The binder covers a surface of a bacterial DUF1697 domain-containing protein where several loops meet short stretches of strand and helix, mixing polar, positively charged and hydrophobic side chains. It is a 63-residue minibinder that reaches this surface through two helices and the loop between them. All structures and effects on binding described here are computed predictions, not laboratory measurements.

Target sequence: MFLFVSLLRGINVSGQKKIPMKELKALYEELSLSEVRTYVQSGNVIFETRETNRDTLIEGIQQKISEKYGFQVSVILRTLEEMQEVIVRKPFPGSEASPSWYVTFLAKQPDPARIEALQQLDLRPEWFQLLDREVYLSCPKGYGNTKLSNAFFETKLKVTATTRNWRTINELVRLMQE

Starting binder sequence: SKEEKIKLYEDQFDGLMQEFYDELHFKGFDFEDESQKKIQKILDKLVADMRSSYLFFAKQNLD

Structure prediction before any mutation:
């Protein structure tokens, strides 16, 4: 059995793309995914499976949501080990956790030329650093005021993106280890 | 383009609301509790109305 968390892009926000968490859990169970646990309205779903092909998992979840609710939701997958690496590799200065820290998860590694172009932008006092398939963000004025949105990265990098705050990421790892 | 700018405004508003809902969860709100479903429905309507107003005013700045 392999342990994953799936991160749904843009559900249950601003009255849009409503999916109750109990229904989302049942949807994953209908896909024969086991030990299904949901966390927070933004659509974080922990599950176990014998399936090793991530694209099969992603496409199956996305198709089932489309069939049941009639709208498209992009899904990004990570293993427990991958999520632990997100925490270990954090490039934030200092040793203190900050409420202004976020991670934008990317569906796949972006084209290096697009990464280079992105890094030439001056976004101070906001700050970001791309490591592998994650973009670490510092948003001192809060994420609601940032230019560093999912749409911004999706436009610049041409990959699906979804963002979670640092507290949610730490909580997901803790739940996955239980 | 105007369409790209509108999507950016939508994403900014939706990002703010995601933070708001996450914070409510961290403070102990369970939106799946039956006693909380009425509150969730009221919040969804209020946030949807706020979204429409926000986008209306944001679009006027694109003219």
């Amino acid at each position: 059995m392999f342990l994953f968390v799936s991160l749904l892009r843009g559900i249950n926000v601003s009255g849009q793309k409503k999916i109750p968490m109990k229904e989302l859990k049942a949807l994953y169970e209908e896909l024969s995914l086991s030990e299904v646990r949901t966390y927070v309205q933004s659509g974080n779903v922990i599950f176990e499976t014998r399936e090793t092909n991530r694209d099969t998992l992603i496409e199956g979840i996305q198709q089932k949501i489309s069939e049941k609710y009639g709208f498209q939701v992009s899904v990004i997958l990570r293993t427990l080990e991958e999520m632990q690496e997100v925490i270990v590799r954090k490039p934030f200065p200092g040793s203190e956790a900050s409420p202004s820290w976020y991670v934008t998860f990317l569906a796949k590694q972006p084209d290096p030329a697009r990464i280079e172009a992105l890094q030439q932008l001056d976004l101070r006092p906001e700050w970001f650093q791309l490591l592998d398939r994650e973009v670490y963000l510092s948003c001192p004025k809060g994420y609601g005021n940032t230019k560093l949105s999912n749409a911004f990265f999706e436009t610049k990098l041409k990959v699906t993106a979804t963002t979670r705050n640092w507290r949610t990421i730490n909580e997901l790892v803790r739940l996955m280890q239980e | 383009s105007k369409e790209e700018k509108i999507k950016l405004y939508e994403d900014q508003f939706d990002g703010l609301m995601q933070e708001f809902y996450d914070e409510l969860h961290f403070k102990g709100f369970d939106f799946e509790d039956e006693s909380q479903k009425k509150i969730q429905k009221i919040l969804d309507k209020l946030v949807a109305d706020m979204r429409s107003s926000y986008l209306f005013f944001a679009k006027q700045n694109l003219d």

Each step mutates the best design so far, initially the starting binder, and is compared with it.

## Step 1: F13S

F13S, in the binder's first helix, leaves predicted affinity about the same. Phe13 rests against the target's Ser14, whereas the small serine makes no lasting contact, so the ring appears dispensable. The mutation is not kept.

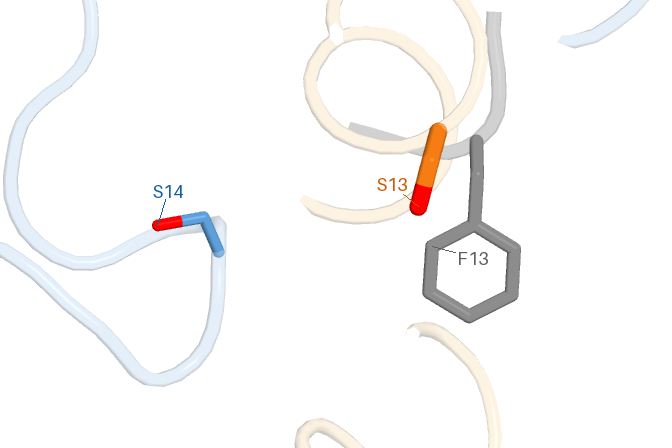
Close-up of F13S near the target's Ser14, with the old side chain in gray, the new one in orange and target residues in blue. These views use one predicted model apiece and draw its polar contacts as dashes; a bond that most other predictions lack is treated as absent in the text.

## Step 2: E19K

Predicted affinity holds steady with E19K, also in the first helix. Glu19 hydrogen-bonds to the target's Tyr102 and lies against Tyr143, while lysine only grazes Gly142. New contacts from binder Tyr21 to the target's Val13 and Ser14 may offset the loss. Glu19 stays.

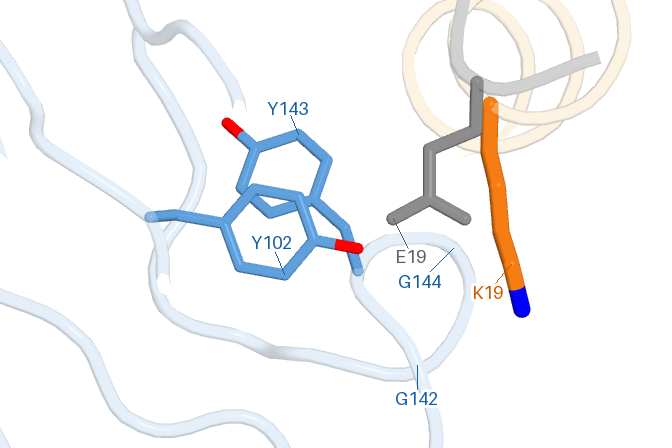
E19K shown with the target's Tyr102, Gly142, Tyr143 and Gly144.

## Step 3: R51K

R51K, in the second helix, makes little difference to predicted affinity. Lysine preserves the positive charge and the contact with the target's Ser14 but loses Gln16, which seems to matter little. Arg51 is retained.

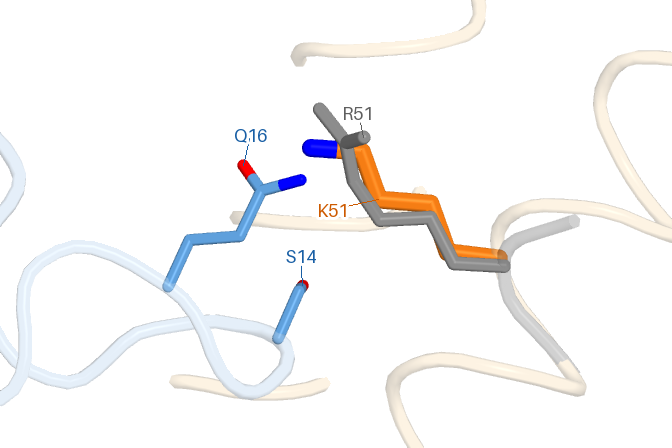
R51K beside the target's Ser14 and Gln16.

## Step 4: D11L

With D11L, in the first helix, predicted affinity is lower. Asp11 forms a salt bridge with the target's Arg9 and hydrogen-bonds to Ser149 and the backbone of Asn150 and Ala151. A leucine side chain can make none of these bonds, a likely reason that the mutant cannot be placed reliably on the target. It is discarded.

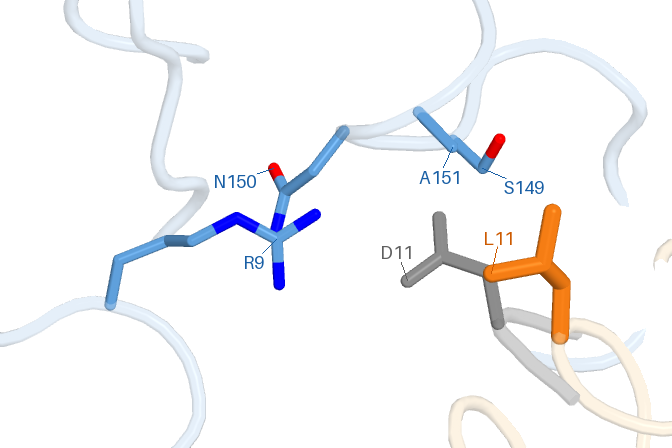
D11L with the target's Arg9, Ser149, Asn150 and Ala151.

## Step 5: V47I

V47I, in the second helix, has no clear effect on predicted affinity. Both side chains lean on the target's Ser14, and isoleucine's extra carbon finds no new partner. Val47 stays.

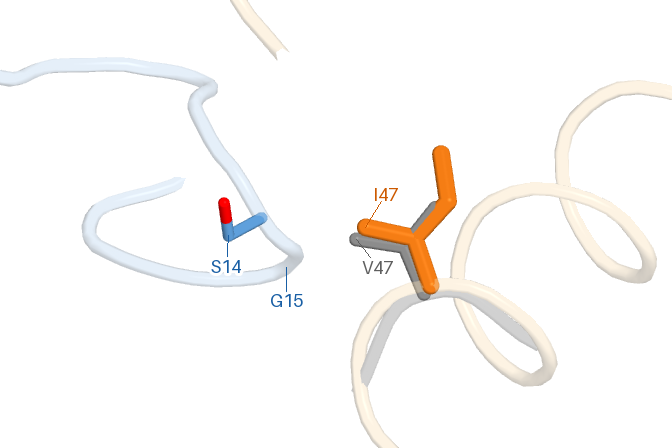
V47I next to the target's Ser14 and Gly15.

## Step 6: F13Y

Predicted affinity is essentially unchanged by F13Y. Tyrosine meets the target's Ser14 as phenylalanine does, and its hydroxyl adds no hydrogen bond. Together with the serine result, this suggests a permissive position. Phe13 remains.

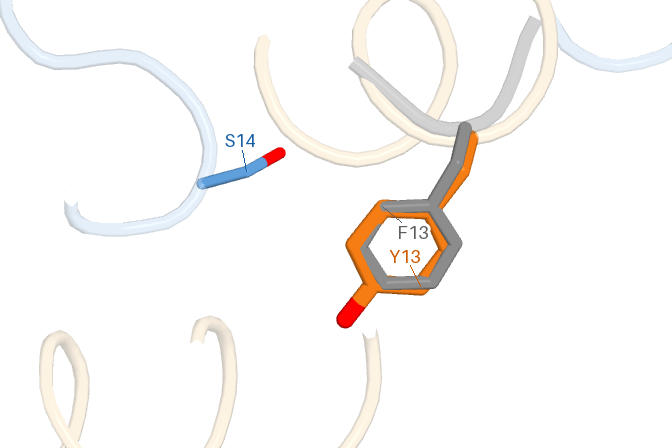
F13Y alongside the target's Ser14.

## Step 7: D22E

D22E, in the first helix, gives similar predicted affinity. Asp22 only brushes the target, while the longer glutamate reaches Val40 and hydrogen-bonds to Ser42, Asn165 and Thr168. The cost of stripping water from a charged group may cancel these gains. The mutation is not adopted.

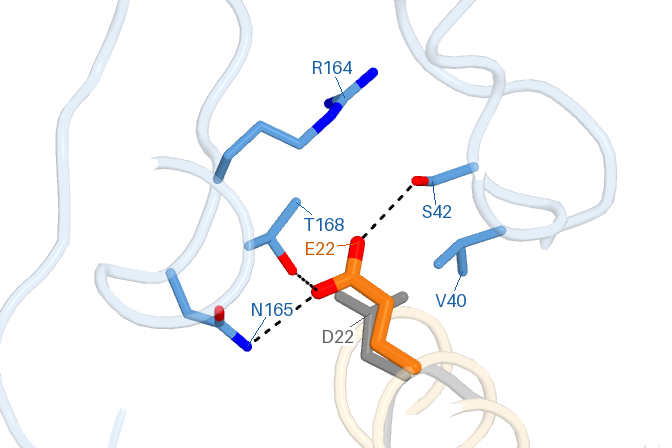
D22E among the target's Val40, Ser42, Arg164, Asn165 and Thr168.

## Step 8: L8R

L8R, early in the first helix, leaves predicted affinity level. Leucine skims the target's Ser149, and arginine makes equally marginal contact with Ser149 and Lys147. The starting binder remains the best design so far.

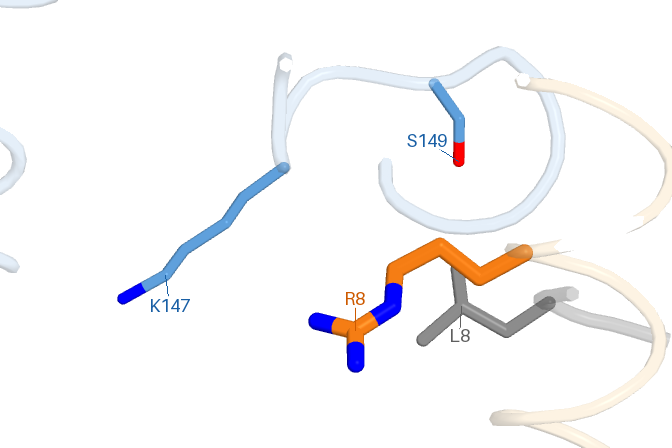
L8R near the target's Lys147 and Ser149.

## Step 9: D11Q and E32S

When D11Q is combined with E32S, in the binder's loop, predicted affinity is lower. The pair alters both the polar network around Asp11 and Glu32, which lies against the target's Pro20 and hydrogen-bonds to the backbone of Met21 and Lys22. No reliable bound arrangement emerges, and the loss cannot be assigned to either mutation. Both are dropped.

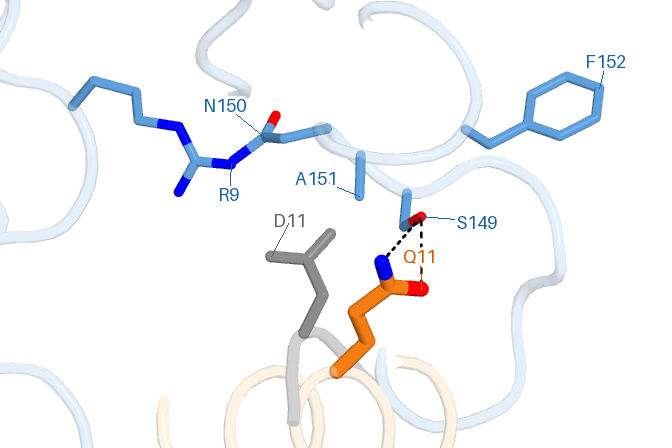
D11Q with the target's Arg9 and the stretch from Ser149 to Phe152.

## Step 10: H25F

H25F, in the first helix, makes predicted affinity much higher. Both rings sit against the target's Tyr39 and Val40, and binder Tyr21 gains contact with the target's Val13. Since position 25 keeps its partners, the likely explanation is that a nonpolar ring suits this hydrophobic strand surface better than polar histidine does. This becomes the best design so far.

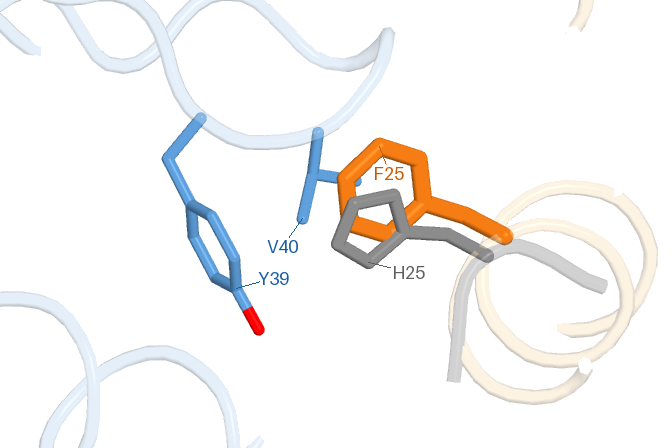
H25F against the target's Tyr39 and Val40.

## Step 11: D14E and F26Y

Predicted affinity is higher with D14E and F26Y, both in the first helix. Asp14 touches the target's Val13 and hydrogen-bonds to Ser14, whereas the longer Glu14 reaches Arg9 for a salt bridge and bonds to the Gly10 backbone. Tyr26 keeps phenylalanine's contact with the target's Arg167 and adds hydrogen bonds to Asn165 and Thr168.

Either mutation, or both, could account for the gain. Both are carried forward, although binder Asp11 now sits near the target's like-charged Glu154.

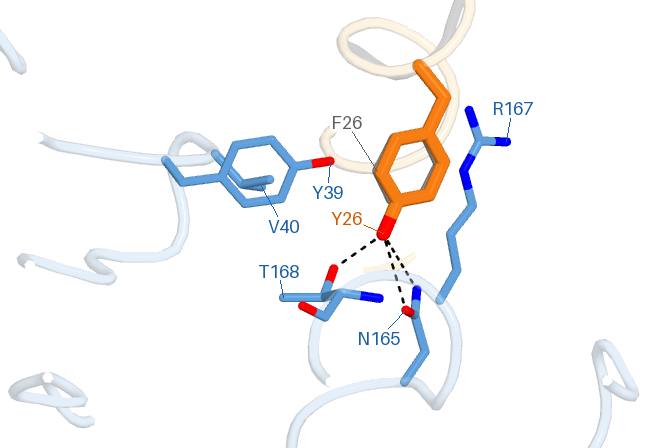
F26Y with the target's Tyr39, Val40, Asn165, Arg167 and Thr168.

## Step 12: F25M

F25M results in much lower predicted affinity. Methionine still touches the target's Val40 but loses Tyr39, and binder Tyr26 loses its bond to Asn165. A new salt bridge from binder Glu23 to the target's Arg167 does not make up the difference. Hydrophobicity alone seems insufficient here, and a flat ring against Tyr39 probably matters. Phe25 stays.

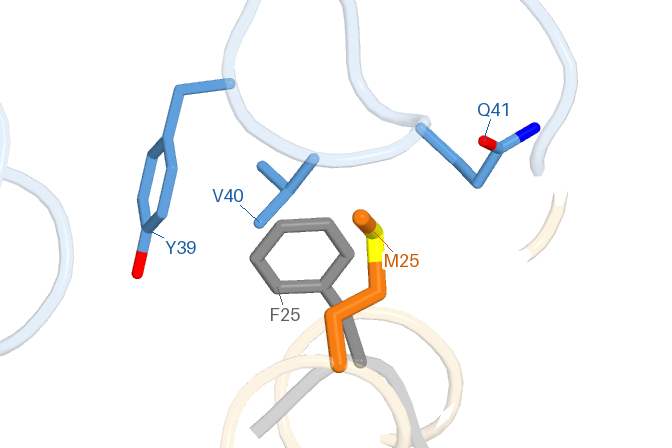
F25M beside the target's Tyr39, Val40 and Gln41.

## Step 13: G15E

For G15E, in the first helix, predicted affinity is lower. The binder's glycine lies in light contact with the target's Tyr143 and Gly144. Glutamate adds hydrogen bonds to Tyr143 and the Asn150 backbone, so the contacts do not explain the decline. Fitting a larger, charged group so close to the target may be costly. Glycine is retained.

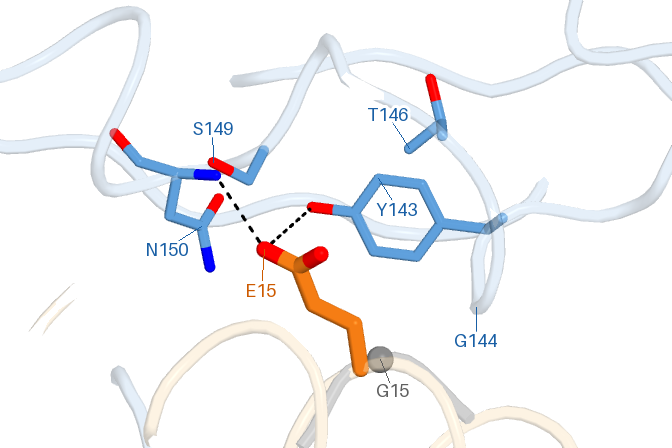
G15E with the target's Tyr143, Gly144, Thr146, Ser149 and Asn150.

## Step 14: M17Q

Predicted affinity is much lower after M17Q, in the first helix. Methionine has only glancing contact with the target's Val13, while glutamine presses against it and hydrogen-bonds to Ser14. Binder Phe13 and Glu14 both lose contact with that serine. The polar amide may unsettle the fit against this loop, though the contacts hardly account for so large a drop. Met17 stays.

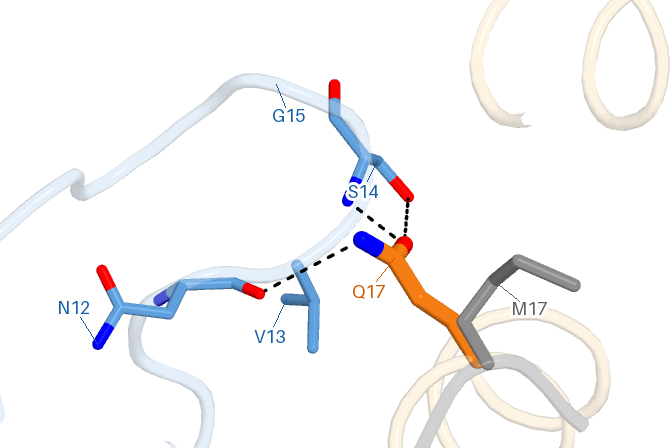
M17Q along the target's loop from Asn12 to Gly15.

## Step 15: F25W and D44E

Pairing F25W with D44E, in the second helix, yields lower predicted affinity. Tryptophan keeps phenylalanine's contacts with the target's Tyr39 and Val40, but Glu44 loses the salt bridge that Asp44 makes with Lys18. The lost bridge, the bulkier ring or both may be responsible. Neither mutation is kept.

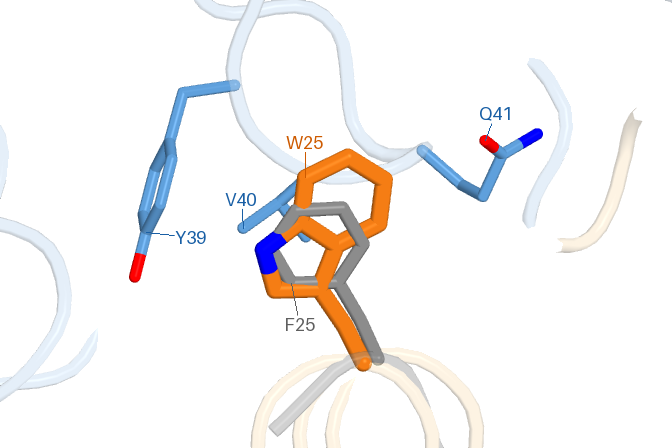
F25W against the target's Tyr39, Val40 and Gln41.

## Step 16: D11S

With D11S, predicted affinity is higher. Serine gives up the salt bridge to the target's Arg9 but keeps the bond to the Ala151 backbone and restores those to Ser149 and the Asn150 backbone. It also removes the negative charge near Glu154, while binder Glu14 still pairs with Arg9.

Taken with the leucine and glutamine results, which come from an earlier design, this suggests that the site prefers a short hydrogen-bonding side chain and need not have a charged one. The mutation is kept.

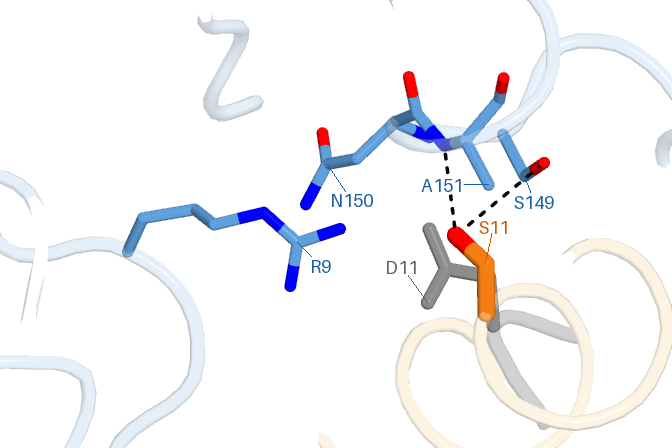
D11S with the target's Arg9, Ser149, Asn150 and Ala151.

## The final design

The best design overall carries D11S, D14E, H25F and F26Y, all in the first helix. Its predicted affinity is much higher than that of the starting binder, and its interface is modelled with confidence.

Final binder sequence: SKEEKIKLYESQFEGLMQEFYDELFYKGFDFEDESQKKIQKILDKLVADMRSSYLFFAKQNLD

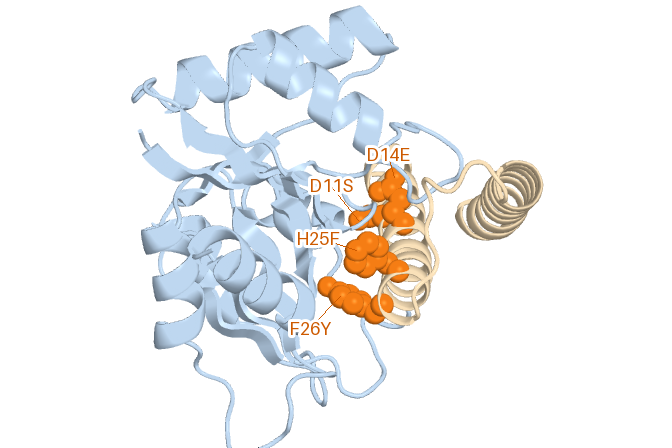
The whole final complex, with the target in pale blue, the binder in pale orange and side chains that differ from the start as orange spheres.

## What the target wants from a binder

The predictions favor phenylalanine at binder position 25, against the target's Tyr39 and Val40, and a short polar residue such as serine at 11, bonded to Ser149 and the backbone that follows it. They also favor Glu14, facing the target's Arg9, together with Tyr26, which finally bonds to Tyr39 and Thr168, although these two are tested only as a pair.

Gly15 and Met17 are worth preserving despite their modest contacts. Glu32, bonded to the target's Met21 and Lys22 backbone, and Asp44, paired with Lys18, also belong to the modelled interface, but neither is mutated alone. Binder positions 8, 13, 19, 22, 47 and 51 tolerate the substitutions tried.

The predictions disfavor leucine at 11, glutamate at 15, glutamine at 17, and histidine or methionine at 25. Added hydrogen bonds are an unreliable guide on this surface, since those made by Glu22, Glu15 and Gln17 bring no gain in predicted affinity.